# A nanobody against a Pradovirus rhodanese domain

How does a binder grip a surface where charged side chains, small hydrophobic patches and exposed backbone lie side by side? This site on a rhodanese domain-containing protein from Pradovirus combines a helix bearing alanines and acidic residues, a strand edge available for hydrogen bonds, and nonpolar residues between them.

Target sequence: MIHDNSAIHDARLSEIAAMLKEQGFKNVGIFKSGSAYYGRENPPDYDIVVRLLNCNLSNWIGLMKDLGWSDCAEDAGCIPIGGDGRTPGYGQVWCSVRKDDVNIIATTEDVWFYREQAATELVRKFASEEGEPLPKEEVIELFRLVRDGKEAG

Starting nanobody (VHH): QVQLVESGGGLVQPGGSLRLSCAASGSISSDYWVGWYRQAPGKQRELVAHILGSGSTNYADSVKGRFTISRDNAKNTVYLQMNSLKPEDTAVYYCNEARIPLGQPIIHVDDIKSSWGQGTQVTVSS

Here is the predicted structure of the unmutated complex.
Amino acid sequence: MIHDNSAIHDARLSEIAAMLKEQGFKNVGIFKSGSAYYGRENPPDYDIVVRLLNCNLSNWIGLMKDLGWSDCAEDAGCIPIGGDGRTPGYGQVWCSVRKDDVNIIATTEDVWFYREQAATELVRKFASEEGEPLPKEEVIELFRLVRDGKEAG
Amino acid sequence: QVQLVESGGGLVQPGGSLRLSCAASGSISSDYWVGWYRQAPGKQRELVAHILGSGSTNYADSVKGRFTISRDNAKNTVYLQMNSLKPEDTAVYYCNEARIPLGQPIIHVDDIKSSWGQGTQVTVSS
């Protein structure tokens, strides 16, 4: 069964989009993702993916901490990933900050952003066709395939 | 083009109540995000409460349980009911509406169009 979480997810996205506009960010793209977007009942949080141009992730994390958000580097599930998202190291492709039930995943890399968006829509499409959310391991595999450039829809 | 006019501000004693109104010259129906912000002297403007066309609402922690945002679509008006007012609620309160294209797969912040009212002063003092 697919659950429609759009009312709450849109409210969270709208607040983030308004905050980014108020802070004066330019050339920012935003999309909804995560288990709430894929139709999970009672999702634990609402994922929002953000593309930031002309900004570095350390400055972004600093700003968000000043606004009361948790640093993703201190979360067990948030490890900076170099380049392609599969090679841990000193290069960062994305980071995560959290507050309340919102997780913002930010990147400064266009290729990563659009691959994540494509994978997000593919997962949502497959969940809709199945009539129920995909198992987590299938979601992970679909994201990996899109990141590797295979079977991208 | 939507014009916004705030009203309902004033001087009130601690513990008192005020109801702010944000009247729009055009429709503020289901497609609009509407937020109340406030700015105290020497501070950054902050979001106090917002309401979406869906009816979904959210509040800053500092006002939860005391403030209520609501809308009357027939009057194109959004309200902020403020109860149990405190001196720290003293600020100029602004109404903001924005069209956020929630139906698009990627939302571009530069494309969000918004309008601001002129503000209404709320002063909580004995």
């Amino acid at each position: 069964m697919i659950h429609d979480n759009s009312a709450i997810h849109d409210a969270r996205l709208s607040e983030i989009a308004a905050m980014l506009k108020e802070q004066g960010f330019k050339n920012v793209g935003i999309f909804k993702s995560g288990s709430a977007y894929y139709g999970r009942e009672n999702p634990p949080d609402y994922d929002i993916v953000v593309r930031l141009l002309n900004c570095n992730l350390s400055n972004w994390i600093g700003l968000m901490k000043d606004l009361g958000w948790s640093d993703c580097a201190e979360d067990a599930g948030c490890i900076p990933i170099g380049g392609d998202g599969r090679t841990p190291g000193y290069g960062q492709v994305w980071c995560s900050v959290r507050k309340d039930d919102v997780n913002i995943i930010a990147t400064t890399e266009d290729v990563w952003f659009y691959r994540e968006q494509a994978a997000t829509e593919l997962v949502r499409k497959f969940a809709s066709e199945e009539g129920e959310p995909l198992p987590k391991e299938e979601v992970i595999e679909l994201f990996r395939l899109v990141r590797d450039g295979k079977e991208a829809g | 083009q939507v014009q916004l006019v705030e009203s309902g501000g004033g001087l009130v004693q601690p513990g008192g109540s005020l109801r702010l109104s944000c009247a729009a010259s055009g429709s503020i129906s289901s497609d609009y995000w509407v937020g109340w912000y406030r700015q105290a002297p020497g501070k950054q403007r902050e979001l106090v409460a917002h309401i979406l066309g869906s009816g979904s609402t959210n509040y800053a922690d500092s006002v939860k349980g005391r403030f209520t945002i609501s809308r009357d679509n027939a009057k194109n008006t959004v309200y902020l009911q403020m109860n149990s007012l405190k001196p720290e609620d003293t600020a100029v309160y602004y109404c903001n509406e924005a069209r956020i294209p929630l139906g698009q797969p990627i939302i571009h912040v530069d494309d969000i169009k918004s309008s601001w009212g002129q503000g209404t002063q709320v002063t909580v003092s004995s």

All structures and effects described here are computed predictions, untested by experiment. Residues are numbered sequentially along each chain, without an antibody numbering scheme. Every mutation is in the binder, and each mutant is compared with the template, the best design so far.

## CDR2 and CDR3 along the helix and strand

Is S54→N/S56→V/H108→N/V109→L an upgrade or a downgrade for binding? A predicted upgrade, and it becomes the template. In CDR2, N54 gains a hydrogen bond to the backbone of target A7, and V56 rests against target A7 and A11, which serine only grazes. In CDR3, L109 keeps the backbone hydrogen bond to target V28 and contacts with L20 and K21, while trading I30 for A17 and F25. N108, like the histidine, makes little contact. Better coverage of nonpolar surface may help, but no single mutation can take the credit.

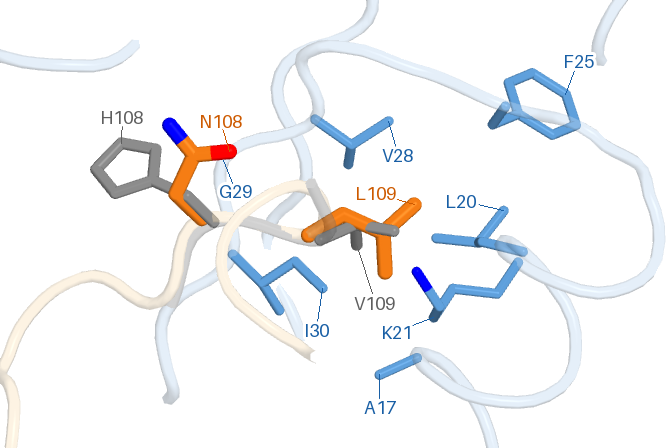
V109→L and H108→N, with old side chains gray, new ones orange, and target residues including L20, F25 and V28 blue. These views use one predicted model apiece and draw its polar contacts as dashes; the text follows the consensus of the predictions, so the two can differ.

How does I107→F alter recognition of the target? Predicted recognition worsens greatly. In the template's CDR3, I107 lies against target L13 and pairs its backbone with target I30. The mutant has no reliable placement, so poor accommodation of the ring is only an inference.

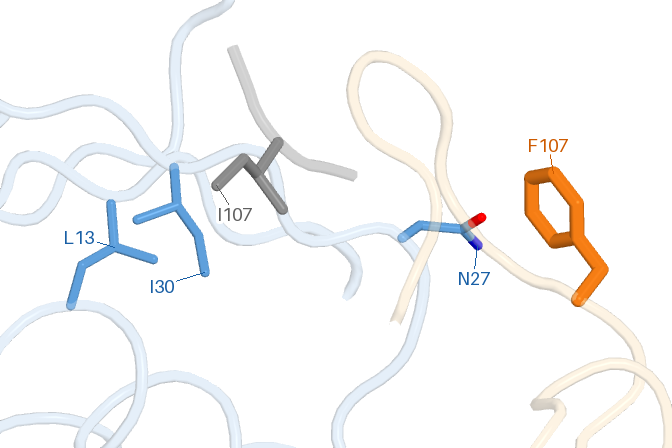
I107→F overlaid on the template's pose, near target L13, N27 and I30.

Does L102→M leave binding increased, decreased or unchanged? Sharply decreased, in the model. L102 in CDR3 leans on target D10, whereas methionine finds no lasting contact. Framework L47 gains contact with target E15, but binder N58 loses its hydrogen bond to that residue, and binder W33 and V56 lose target A18 and A11, respectively. The flexible side chain may let the binder shift along the helix.

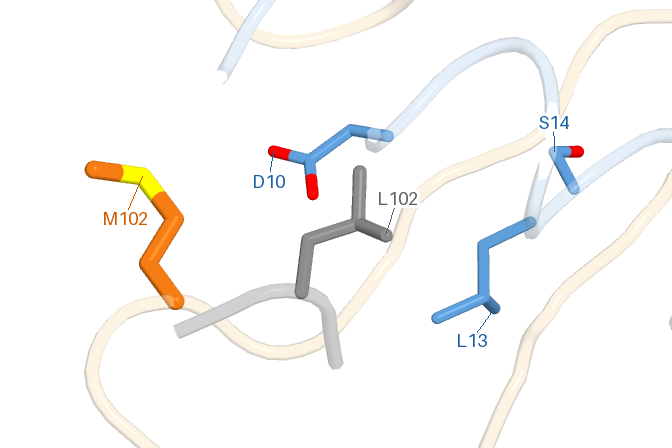
L102→M beside target D10, L13 and S14.

After L52→D/I100→V/I106→S/N108→I, how well does the nanobody bind? It is predicted to bind far less well, with no dependable pose. In the template, L52 covers target A11, I100 meets target S14, and I106 sits against target F113, Y114 and Q117. Making these side chains smaller or polar could weaken that packing, though the four effects are entangled.

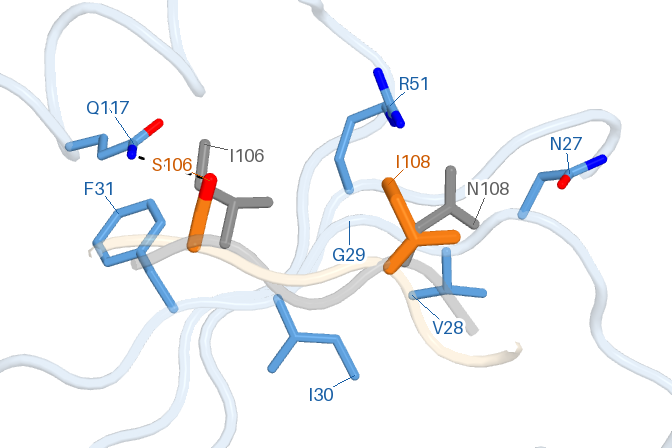
I106→S and N108→I with target V28, F31, R51 and Q117.

Is N108→I alone an upgrade or a downgrade? A large predicted downgrade, leaving the complex without a settled arrangement. N108 only brushes target V28, so its contacts do not explain the loss. This position may be exposed to water and prefer a polar side chain, or it may influence the loop's shape.

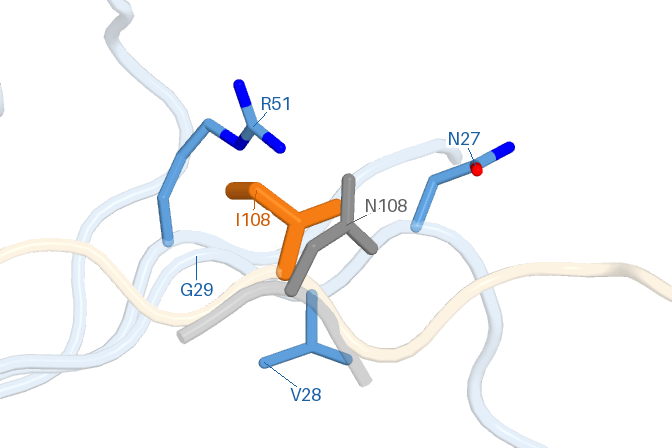
N108→I near target N27, V28, G29 and R51.

## The hydrophobic pocket and its surroundings

What does L109→W do to recognition? Modelled recognition becomes much worse, and no convincing pose emerges. Leucine fits among target A17, L20, K21, F25 and V28. Tryptophan is probably too bulky to enter this pocket while preserving the backbone pairing.

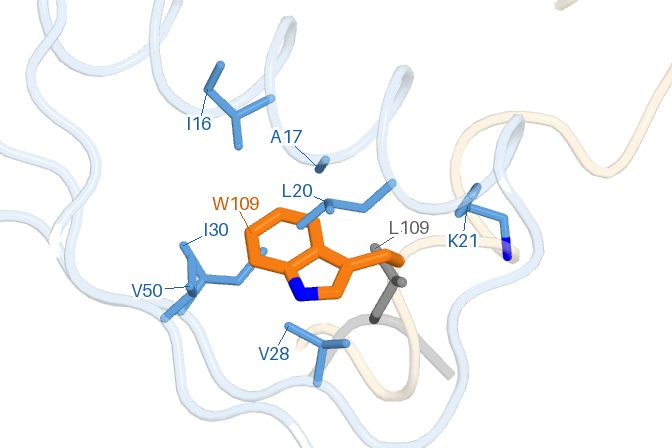
L109→W overlaid on the template's pose, among target A17, L20, K21 and V28.

Does binding rise, fall or hold with L52→F/N54→S/V56→I/I112→L? Predicted binding falls steeply, and the binder's position is uncertain. The mutations enlarge two side chains facing target A11, shorten the one bonded to target A7, and reshape I112, which lies against target K21. Crowding at the helix is plausible, but no cause is isolated.

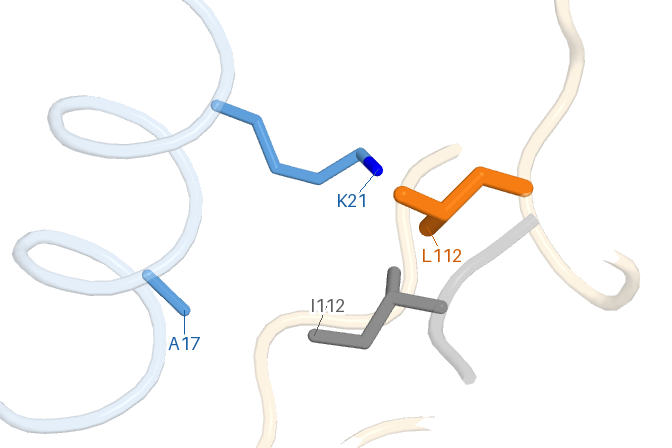
I112→L overlaid on the template's pose, beside target A17 and K21.

How well does the nanobody bind after L109→F? Probably far less well, according to the model, which cannot place it reliably. Phenylalanine is hydrophobic like leucine, so the difficulty around target L20 and V28 is more likely one of size and shape.

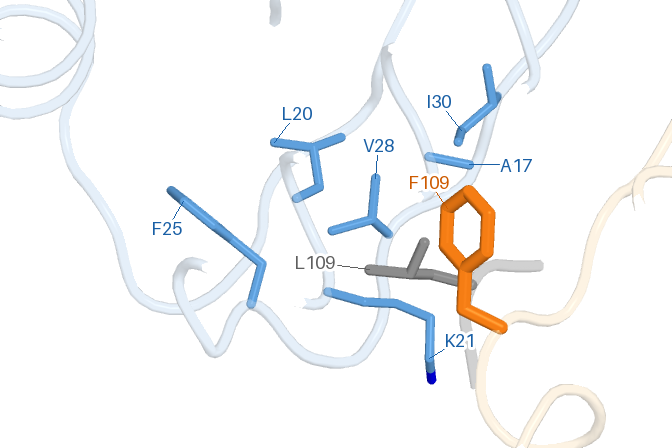
L109→F overlaid on the template's pose, among target L20, F25 and V28.

## CDR3 from its base to the strand edge

For binding, is A98→M an upgrade or a downgrade? A computed upgrade, and M98 joins the template. Alanine at the base of CDR3 makes no consistent contact, while methionine reaches target A18. Its long nonpolar chain appears to fill a gap over the alanine's methyl group.

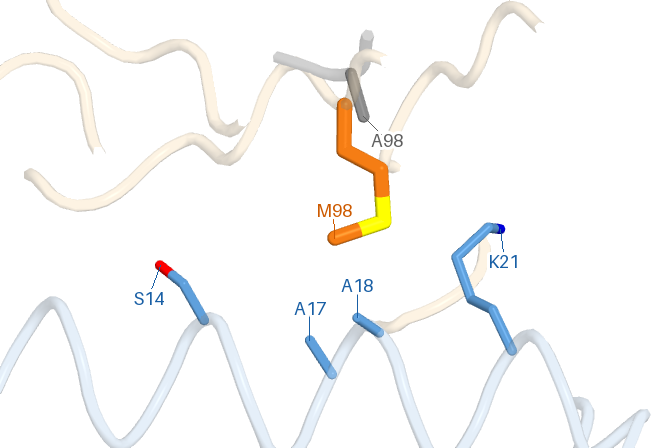
A98→M facing target S14, A17, A18 and K21.

How does P105→M change recognition? Recognition is predicted to deteriorate badly. Proline only skims target I30, F31, Q117 and E121, whereas methionine presses against F31, F113, Y114 and Q117. The added packing does not explain the result; proline's rigidity may be what holds CDR3 in shape.

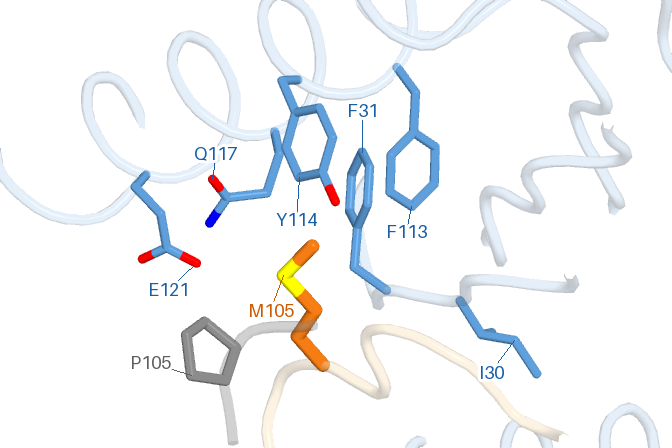
P105→M near target F31, F113, Y114 and Q117.

With M98 present, does L109→F increase binding, decrease it or leave it unchanged? Modelled binding again decreases greatly. This time the ring occupies the pocket, but its backbone bonds to target K26 instead of V28. Binder I107 now pairs with target V28, and binder P105 with target I30, while I106 loses target F113, Y114 and Q117. The strand pairing slips by two residues, apparently accommodating the ring at the expense of packing elsewhere.

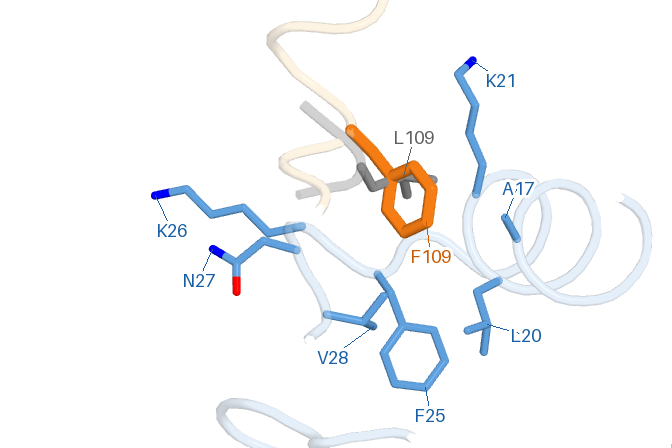
L109→F with the template overlaid on the mutant's pose, near target F25, K26 and V28.

After N108→D, how well does the nanobody bind? About as well as before, by prediction, and the template keeps N108. Both side chains make only glancing contact with target V28. Set beside the isoleucine mutant, this suggests that a small polar residue suits the position, charged or not.

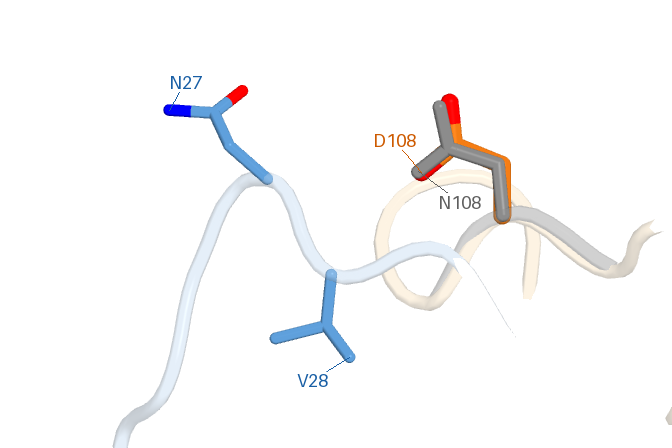
N108→D beside target N27 and V28.

## The helix face and neighbouring patches

Is N54→T/M98→L/L102→Y/I106→V an upgrade or a downgrade? A predicted downgrade. T54 loses the hydrogen bond to target A7, and V106 exchanges target Y114 for F31. Meanwhile L98 touches target K21 as well as A18, and Y102 keeps target D10 and adds a hydrogen bond to S14. The losses may outweigh the gains, but individual contributions remain unknown.

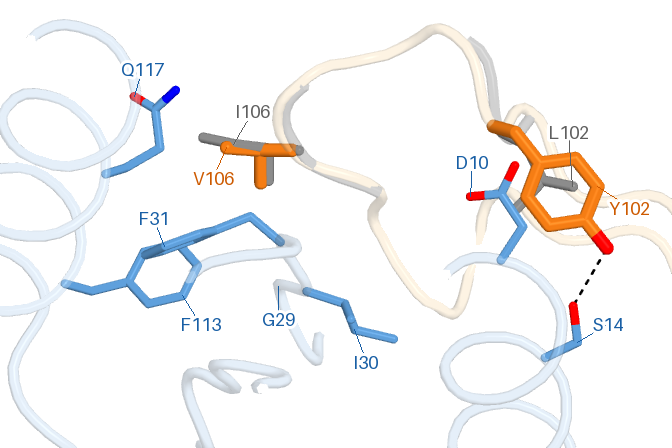
I106→V and L102→Y with target D10, S14, F31, F113 and Q117.

How does M98→E affect recognition? Computed recognition is far poorer. Glutamate hardly meets target A18, which methionine covers, and forms no salt bridge with target K21. Binder I112 also stops packing against that lysine. New contacts from binder W33 to target E15 and binder N108 to target N27 do not compensate. A charge seems ill suited to this nonpolar spot.

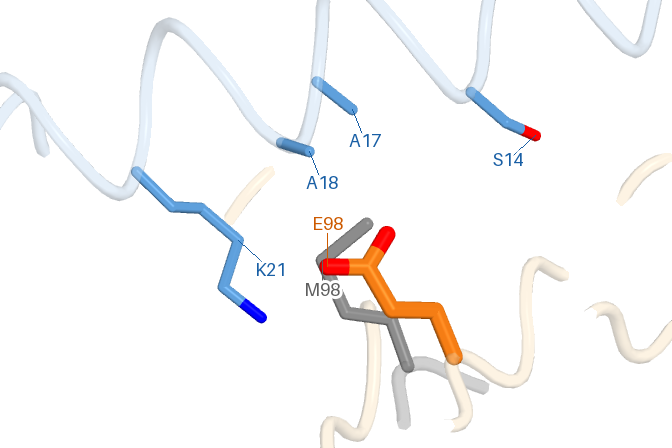
M98→E facing target S14, A17, A18 and K21.

Is binding increased, decreased or unchanged by I100→F/I106→P/L109→R/I112→F? Greatly decreased in the prediction, with no trustworthy pose. Four aliphatic contacts change together. Arginine brings charge to the pocket, proline constrains the backbone near target F113 and Y114, and rings add bulk at target S14 and K21. Any of these could contribute.

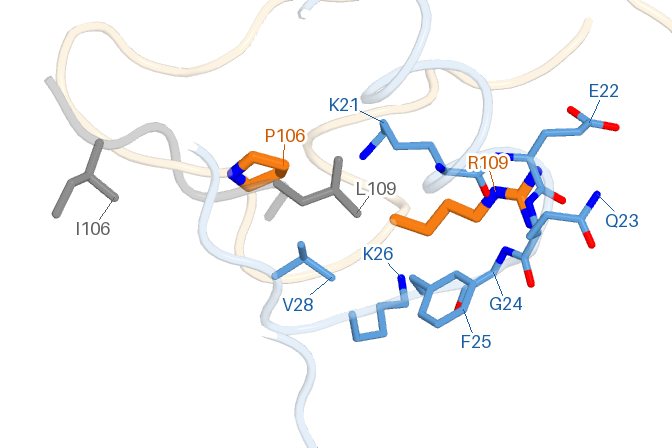
L109→R and I106→P overlaid on the template's pose, with target K21, E22, F25 and V28.

How well does the nanobody bind after L102→F? It is expected to bind better, and F102 enters the template. Like leucine, the ring rests on target D10. Elsewhere, binder I106 gains target G29, and binder H50 loses a hydrogen bond to target E15. These contacts do not clearly explain the gain, though a flat, rigid ring may sit on the helix more steadily than leucine or methionine.

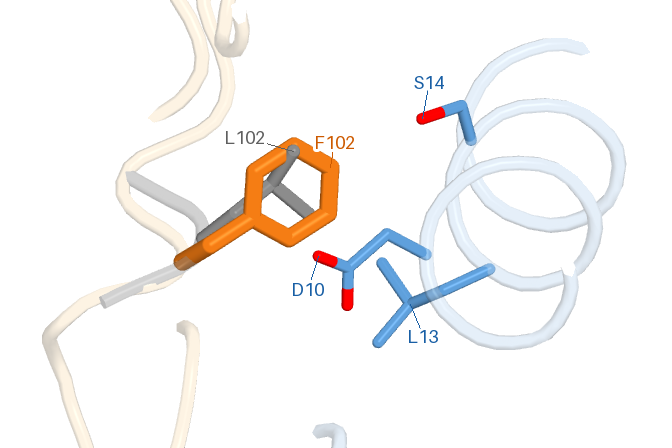
L102→F beside target D10, L13 and S14.

## The whole interface

The best design carries S54→N/S56→V/A98→M/L102→F/H108→N/V109→L and is predicted to bind far better than the starting nanobody.

Its sequence: QVQLVESGGGLVQPGGSLRLSCAASGSISSDYWVGWYRQAPGKQRELVAHILGNGVTNYADSVKGRFTISRDNAKNTVYLQMNSLKPEDTAVYYCNEMRIPFGQPIINLDDIKSSWGQGTQVTVSS

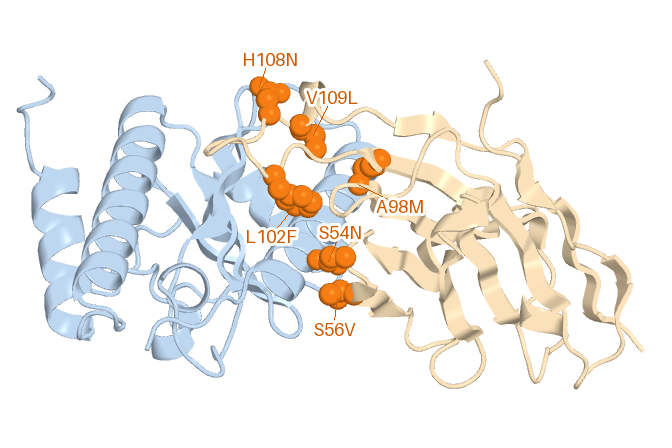
The final complex, with the target pale blue, the binder pale orange and side chains that differ from the start as orange spheres.

What does this target want from a binder? The predictions favor a CDR3 whose backbone pairs with target I30 and V28 through positions 107 and 109, with isoleucine at 107, leucine in the pocket at 109, and I106 against target F113 and Y114. Along the helix, they favor methionine at 98 over target A18 and phenylalanine at 102 over target D10. Binder N54 and V56 cover target A7 and A11, although their benefit is seen only as part of a group. Polar links from binder N58 to target E15 and binder R45 to target E22 are present in both the starting and final designs.

The predictions also favor keeping proline at 105 and a small polar residue at 108. They disfavor aromatic rings at 107 or 109, glutamate at 98, methionine at 102 or 105, and isoleucine at 108.